# Substitutions in a minibinder against a heavy-metal-associated domain

The binder covered an arginine-rich helix, the loop and strand that follow it, and part of a hydrophobic N-terminal helix on its target, a heavy-metal-associated domain-containing protein from a Bacteroidota bacterium. All structures and outcomes here came from computational prediction and may not reflect real binding.

Target sequence: MRAYIIAALFGGTGLWAQLDTIRVKSANIVCQTCRRTIIRGLSTQKGIRHVEVNVAQKTIQVVYRPDKTNPDRIRQAIARLGYDADEVPRDPAAFERLPACCKRPEAHEVGP

Starting design, an 88-residue minibinder: GGEGNLSLEDYDEFMEKIIERIKEKGMDEYMENEEELMDFANEVFFQMRYVVDEELGEEDLLEFFQNEENFEKLLDEILEEYRKKLEA

Predicted structure:
């Protein structure tokens, strides 16, 4: 039911600029609140066109304009939200400000 | 940085307006829960950004969205397209 709303709109309205996609692993995604925080934080970023977060797989898929942003900036934006982003470790202060459900110890990925 | 990113405060304000308009049109009845409503509102937000970026450029996005008449007119147009597809 809900997934086809997005697909139907694409069929009716889009001009496609040059877009790239990145998939980022973030081991400390543990709940739907994490998902919402990431979507909110990335939706403010220049050049972002779509954000999809898979809580079970702990992945963030970002569709973006490569003339406006790049993978390094996207990883850094995720890290500034308090989430590990591939090899980029999360900002500890941002992590501490996350809701309690986002700080559960179920997801330890990053060394020092 | 000064790279043209929206502030979280601006994003939150725009999302609040989008959600309010969705509810005013009764379109929240198609969503089973708050998470789905938020996802739909965010999809609408990205569609609005897409239209402005293609017509004006991303650097003018904040100025366009801060104009209440421009924002509401574009929002209504996008929501009516979704309503047609939901009711078809």
């Amino acid at each position: 039911m809900r997934a086809y709303i997005i697909a139907a709109l694409f069929g009716g309205t889009g001009l496609w600029a040059q877009l790239d996609t990145i998939r980022v692993k973030s081991a400390n995604i543990v709940c739907q609140t994490c998902r919402r925080t990431i979507i909110r934080g990335l939706s403010t970023q220049k050049g972002i066109r779509h954000v999809e977060v898979n809580v079970a797989q702990k992945t963030i898929q970002v569709v973006y304009r490569p003339d406006k942003t790049n993978p390094d900036r996207i990883r850094q934006a995720i890290a500034r939200l308090g989430y590990d982003a591939d090899e980029v470790p999360r900002d500890p202060a941002a992590f501490e400000r996350l809701p309690a459900c986002c700080k559960r110890p179920e997801a330890h990925e990053v060394g020092p | 940085g000064g790279e043209g990113n929206l502030s979280l405060e601006d994003y939150d304000e725009f999302m609040e307006k989008i959600i309010e308009r969705i509810k005013e049109k009764g379109m929240d009845e198609y969503m089973e829960n708050e998470e789905e409503l938020m996802d739909f509102a965010n999809e609408v937000f990205f569609q609005m950004r897409y239209v402005v970026d293609e017509e004006l450029g991303e650097e003018d996005l904040l100025e366009f969205f801060q104009n209440e008449e421009n924002f509401e007119k574009l929002l209504d147009e996008i929501l009516e397209e979704y309503r047609k597809k939901l009711e078809a």

Each mutant was built on the running best, initially the starting design. Residues belong to the binder unless marked as the target's.

Mutant 1. Y30M and E36H changed a loop residue and a helix 2 residue, neither in steady contact with the target. The variant was expected to bind about as well as the running best and was not kept. The new side chains made no steady contacts either, which probably explained the tolerance.

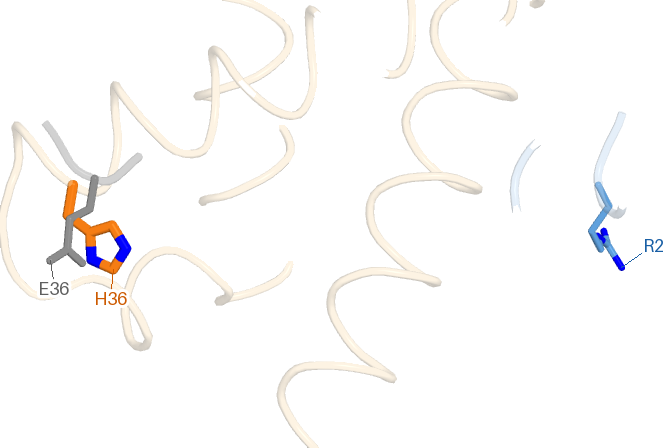
E36H near target Arg2, with the old side chain gray, the new one orange and target residues blue. Dashes in these pictures mark polar contacts in a single prediction; a bond that most other predictions lack is treated as absent in the text.

Mutant 2. E35L and E43T both lay in helix 2, where Glu35 formed salt bridges with target Arg35 and Arg36, and Glu43 had no steady partner. In terms of predicted binding, the pair was a large step backward. Leu35 rested on target Gln32, Thr43 grazed target His50, and Met38 and Asp39 lost target Arg36. Removing a negative charge beside two arginines was the likelier cause.

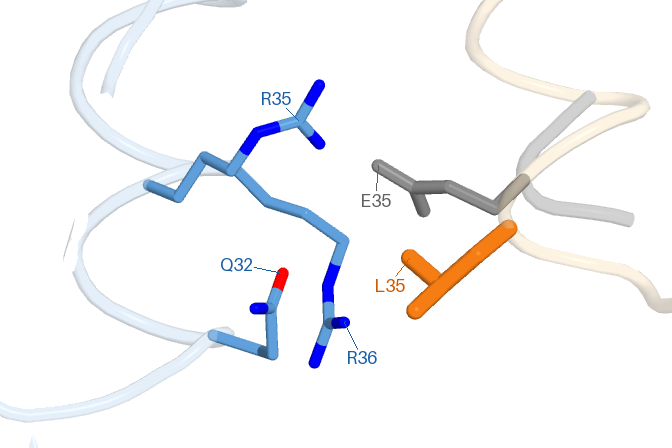
E35L with target Gln32, Arg35 and Arg36.

Mutant 3. E43Q and D53Y removed two acids from helix 2, of which only Asp53 had a partner, target Arg49. The model suggested that they greatly hindered recognition of the target. Tyr53 lay against that arginine but could not balance its charge. The binder shifted, gaining contacts through Glu3 but losing two more salt bridges and a hydrogen bond, which may have added to the cost.

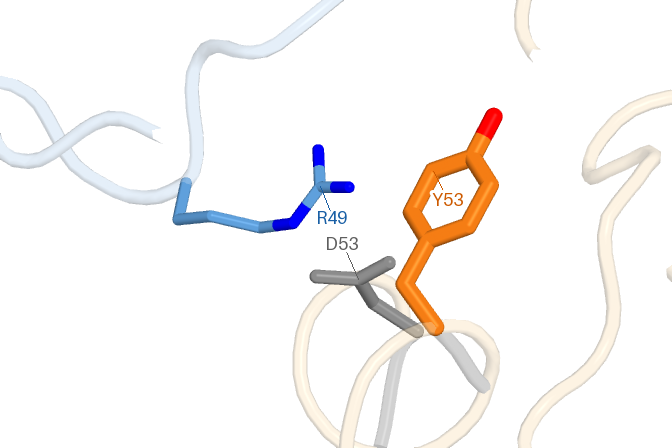
D53Y with target Arg49, the old binder laid onto the new pose.

Mutant 4. E54R and E58R reversed two charges. Glu54 in helix 2 only brushed the target, while Glu58 in helix 3 lay against target Lys46 and hydrogen-bonded to the backbone of target Gly47. For this binder, the pair was computed to be roughly binding-neutral and was not kept. Arg58 still leaned on the lysine despite their like charges, suggesting that an acid was not essential there.

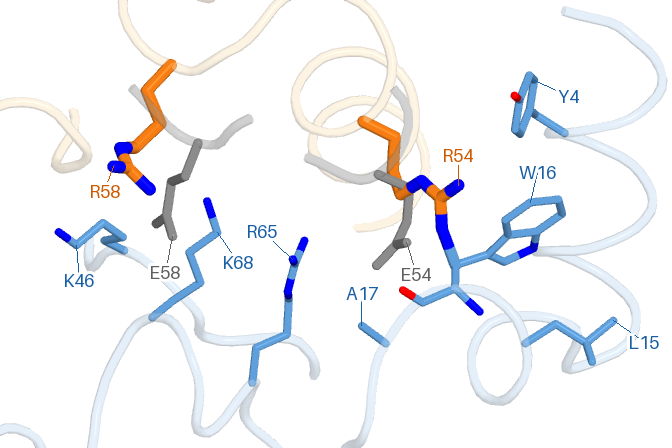
E58R and E54R with target residues including Ala17, Lys46 and Arg65.

Mutant 5. L8D and M38A replaced Leu8 in helix 1, which touched target Arg40 and Thr44, and Met38 in helix 2, which touched target Arg36. The variant was expected to bind far less tightly than the running best. Asp8 reached only the arginine, Ala38 had no steady contact, and the binder shifted. Both shorter side chains probably left nonpolar surface uncovered.

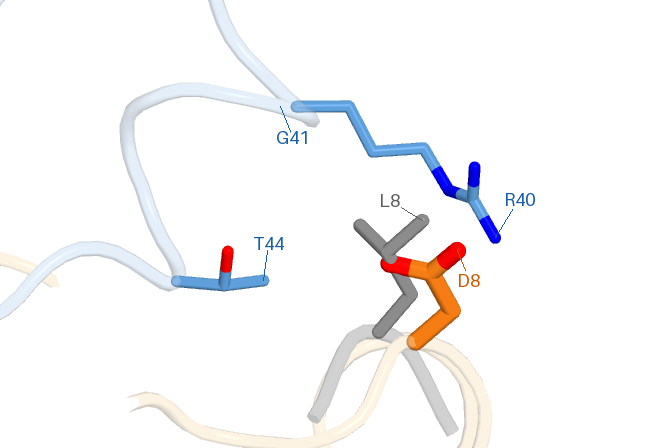
L8D with target Arg40, Gly41 and Thr44.

Mutant 6. L8V and D39I changed Leu8 again, along with Asp39 in helix 2, which paired with target Arg35 and Arg36. Predicted binding took a large step backward. Val8 fell short of target Thr44, Ile39 merely rested on target Arg35, and Met38 lost its contact. The missing salt bridges plausibly mattered, though the shorter residue at position 8 may have contributed.

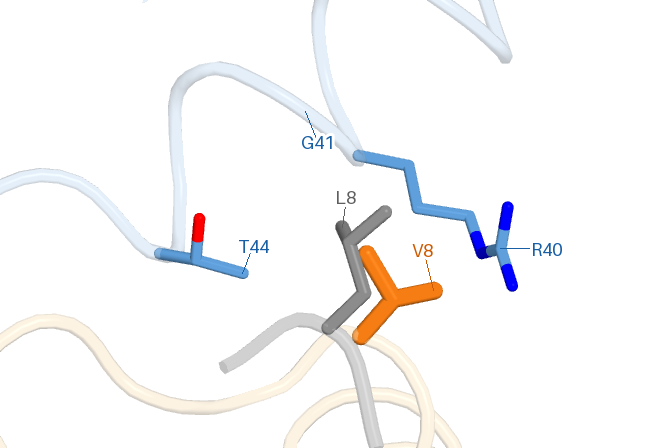
L8V with target Arg40, Gly41 and Thr44.

Mutant 7. M38W and N42F put aromatic rings in helix 2, where Met38 touched target Arg36 and Asn42 hydrogen-bonded to target Ser43. The model suggested that they hindered recognition. Trp38 kept its partner, but Phe42 traded the hydrogen bond for contact with target Ile39, and Glu35 lost one salt bridge. The added bulk apparently did not repay those losses.

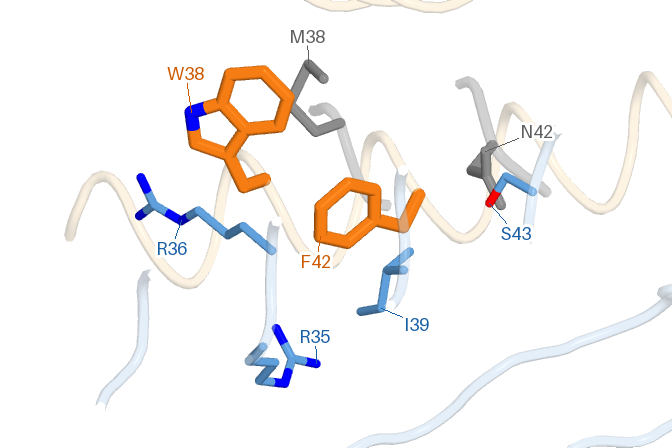
N42F and M38W with target Arg35, Arg36, Ile39 and Ser43.

Mutant 8. Y11L and E43Y changed Tyr11 in helix 1, which spanned target Arg40, Ser43 and Thr44, and the unpartnered Glu43. The pair was computed to hinder binding severely. No reliable arrangement of the complex emerged, so new contacts could not be read. Losing the broad tyrosine ring was a plausible but unproven cause.

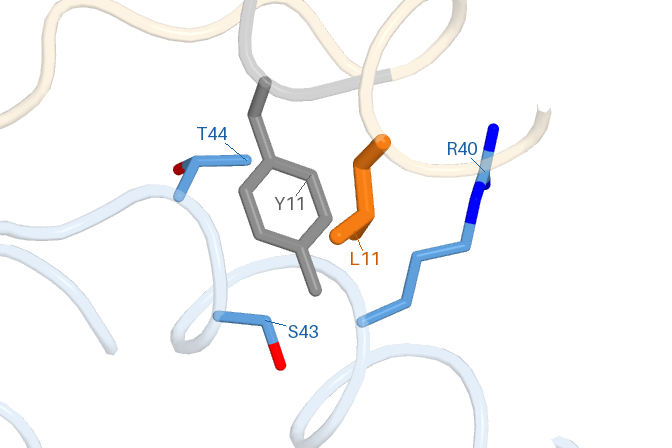
Y11L with target Arg40, Ser43 and Thr44.

Mutant 9. G2P and Y82F changed Gly2 in the N-terminal loop, which had no steady contact, and Tyr82 in helix 4, which touched target Leu9. The variant was expected to bind more tightly and became the running best. Neither new residue held a steady contact, so the contacts did not explain the gain. Proline may have stiffened the loop.

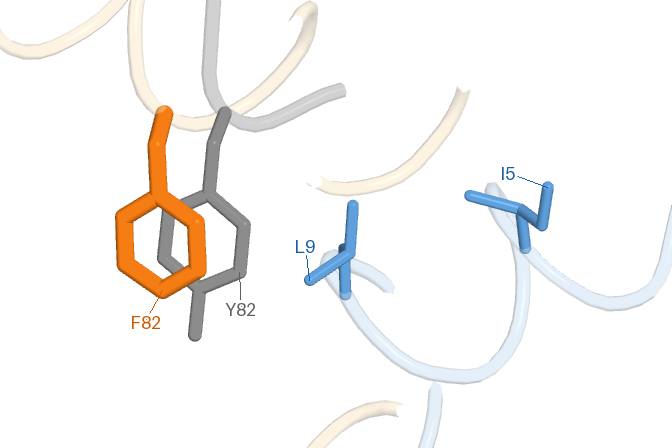
Y82F with target Ile5 and Leu9.

Mutant 10. N5L and E43M came next. Asn5 in the N-terminal loop touched target Gln45 and hydrogen-bonded to the backbone of target Lys46, while Glu43 now grazed target His50. Predicted binding improved, and both substitutions were carried forward. The binder shifted, with Leu5 lying on target Gln45 and Lys46 and sharing a backbone hydrogen bond with target Thr44. Met43 reached target Ile6 and Leu9, a greasy patch that probably suited it better than an acid, though neither substitution was tested alone.

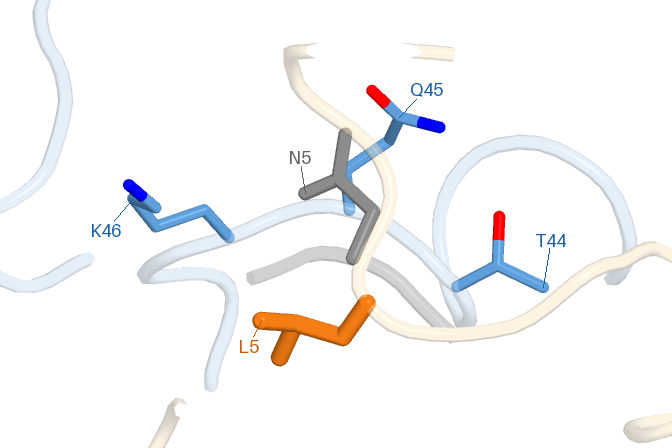
N5L with target Thr44, Gln45 and Lys46.

Mutant 11. E3D and M38F changed Glu3 in the loop, which held target Arg73 by a salt bridge and target Lys46 through the backbone, and Met38, still on target Arg36. The model suggested little effect on recognition, and the running best stood. Asp3 kept only the backbone bond, and Asp39 lost one salt bridge. Phe38 covered both target Arg36 and Ile39, perhaps compensating.

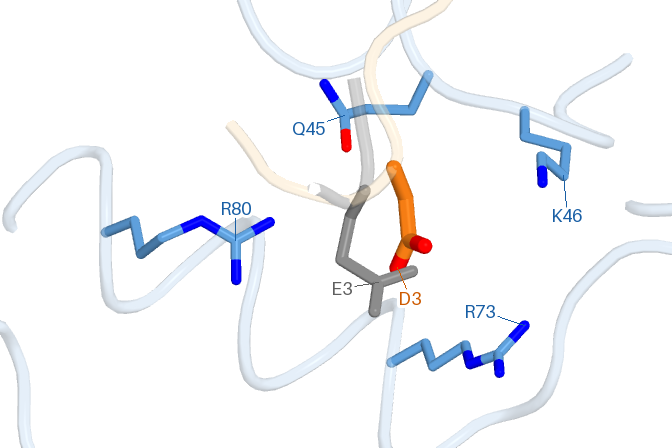
E3D with target Gln45, Lys46, Arg73 and Arg80.

Mutant 12. D12G and F40I changed Asp12 in helix 1, the salt-bridge partner of target Arg40, and Phe40 in helix 2, which had no steady target contact. The pair was computed to hinder binding severely. The binder could not be placed with confidence. Glycine removed a charge and may have loosened the helix, while isoleucine may have disturbed the binder's own packing.

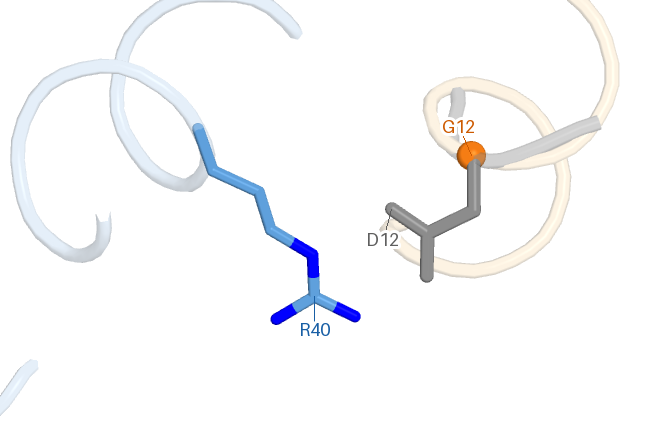
D12G with target Arg40, the variant laid onto the earlier design's pose.

Mutant 13. M43I and L86I changed Met43, on target Ile6 and Leu9, and Leu86 in helix 4, which skimmed target Ile5. The variant was expected to bind about as well as the running best and was not kept. Ile43 retained only target Ile6, while Ile86 settled onto target Ile5. The patch seemed to accept more than one aliphatic shape.

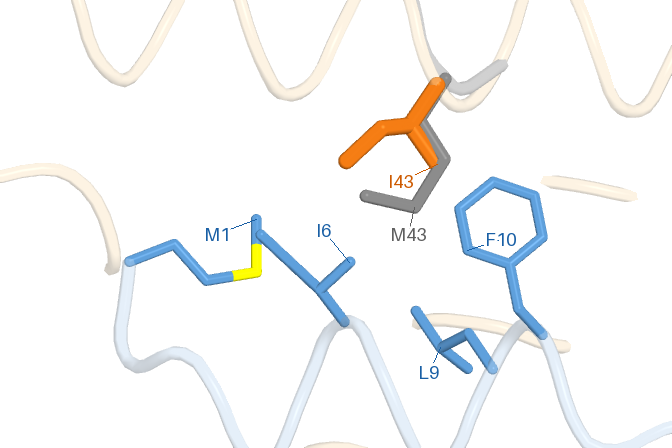
M43I with target Met1, Ile6, Leu9 and Phe10.

Mutant 14. L6I and Q47Y changed Leu6 in the loop, on target Thr44, and Gln47 in helix 2, which grazed target Phe10. Predicted binding showed no clear gain or loss, so the running best stood. Ile6 kept the threonine contact. Tyr47 reached target Leu9, but Lys85 lost that residue and Met43 lost target Ile6, apparently an even trade.

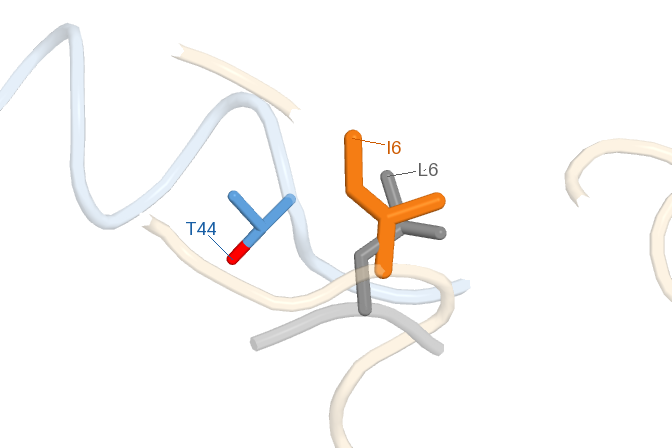
L6I with target Thr44.

Mutant 15. D12Q and E36L changed the partner of target Arg40 again, along with Glu36, which had no steady contact. The model suggested that they greatly hindered recognition. Neither new residue held the target, and Met38 and Met43 each lost a contact. Glutamine suits helices and position 36 had tolerated histidine, so the lost charge at position 12 was the likeliest cause.

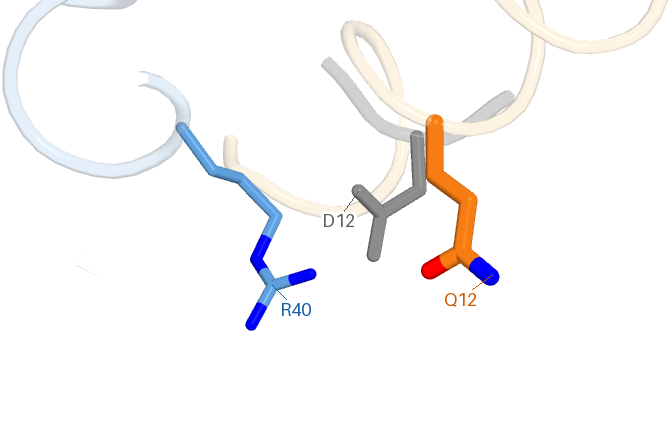
D12Q with target Arg40.

Mutant 16. M31L and E58W changed Met31, a loop residue without steady contacts, and Glu58, which touched target Lys46 and Gly47 and now also paired with target Arg49. The pair was computed to hinder binding severely. Trp58 spread across target Thr44, Gln45 and Lys46, the binder shifted, and Glu3 and Leu5 lost their backbone hydrogen bonds. Since arginine had been tolerated earlier, the rigid ring probably did its harm by crowding out the N-terminal loop.

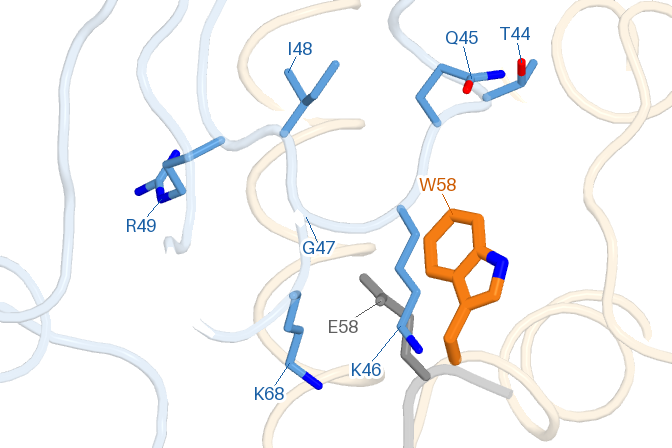
E58W with target residues Thr44 through Arg49 and Lys68.

Mutant 17. L5I and D12G changed Leu5, on target Thr44, Gln45 and Lys46, and the salt-bridging Asp12. The variant was expected to bind far less tightly than the running best. Ile5 kept its backbone bond but lost target Gln45, and Gly12 had no steady contact. Every replacement of Asp12 had accompanied a large predicted loss, pointing again to its bridge with target Arg40.

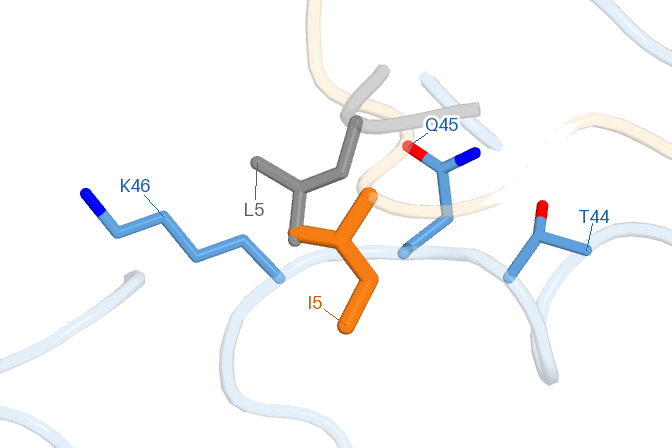
L5I with target Thr44, Gln45 and Lys46.

Mutant 18. F45Q and R49V both lay in helix 2. Phe45 rested on target Ser43, and the binder's Arg49 hydrogen-bonded to the backbone of target Ser43, Gln45 and Ile48. Predicted binding took a large step backward. Both new residues only brushed the target. Valine cannot donate side-chain hydrogen bonds to backbone carbonyls, which likely mattered, as may the loss of the ring.

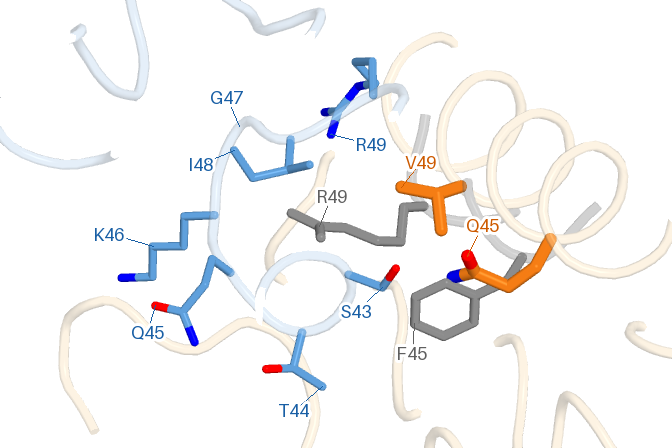
R49V and F45Q with target residues Ser43 through Arg49.

The best design overall was mutant 10, which carried G2P, N5L, E43M and Y82F. It was predicted to bind better than the starting design, with a confidently modelled interface.

Final sequence: GPEGLLSLEDYDEFMEKIIERIKEKGMDEYMENEEELMDFANMVFFQMRYVVDEELGEEDLLEFFQNEENFEKLLDEILEEFRKKLEA

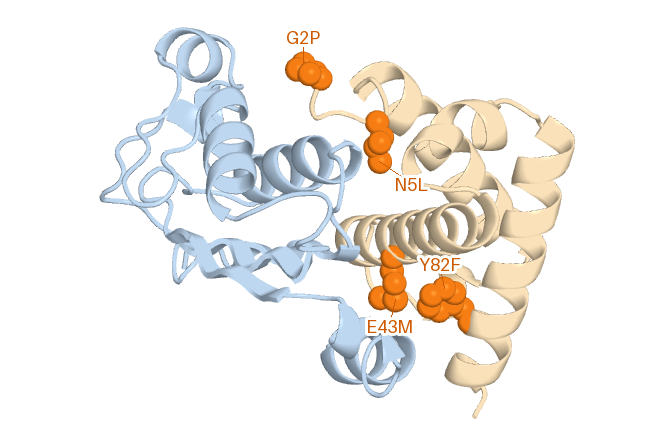
The final complex, with the target pale blue, the binder pale orange and side chains that differ from the start as orange spheres.

Because substitutions came in pairs, the role of each position remained an inference. The predictions favored acids facing the target's arginines: most consistently Asp12 against target Arg40, then Glu35 and Asp39 against target Arg35 and Arg36, and Asp53 against target Arg49. Around target Ser43 and Thr44, they favored keeping Leu8, the rings of Tyr11 and Phe45, and hydrogen-bonding side chains at Asn42 and the binder's Arg49. They also favored leucine at position 5 along the target's loop, a sizeable nonpolar residue at 38, and methionine or isoleucine at 43, facing the target's hydrophobic helix. They disfavored neutralizing those key acids, shortening the side chains at 8, 11, 38 or 49, and placing tryptophan at 58, where it competed with the binder's N-terminal loop.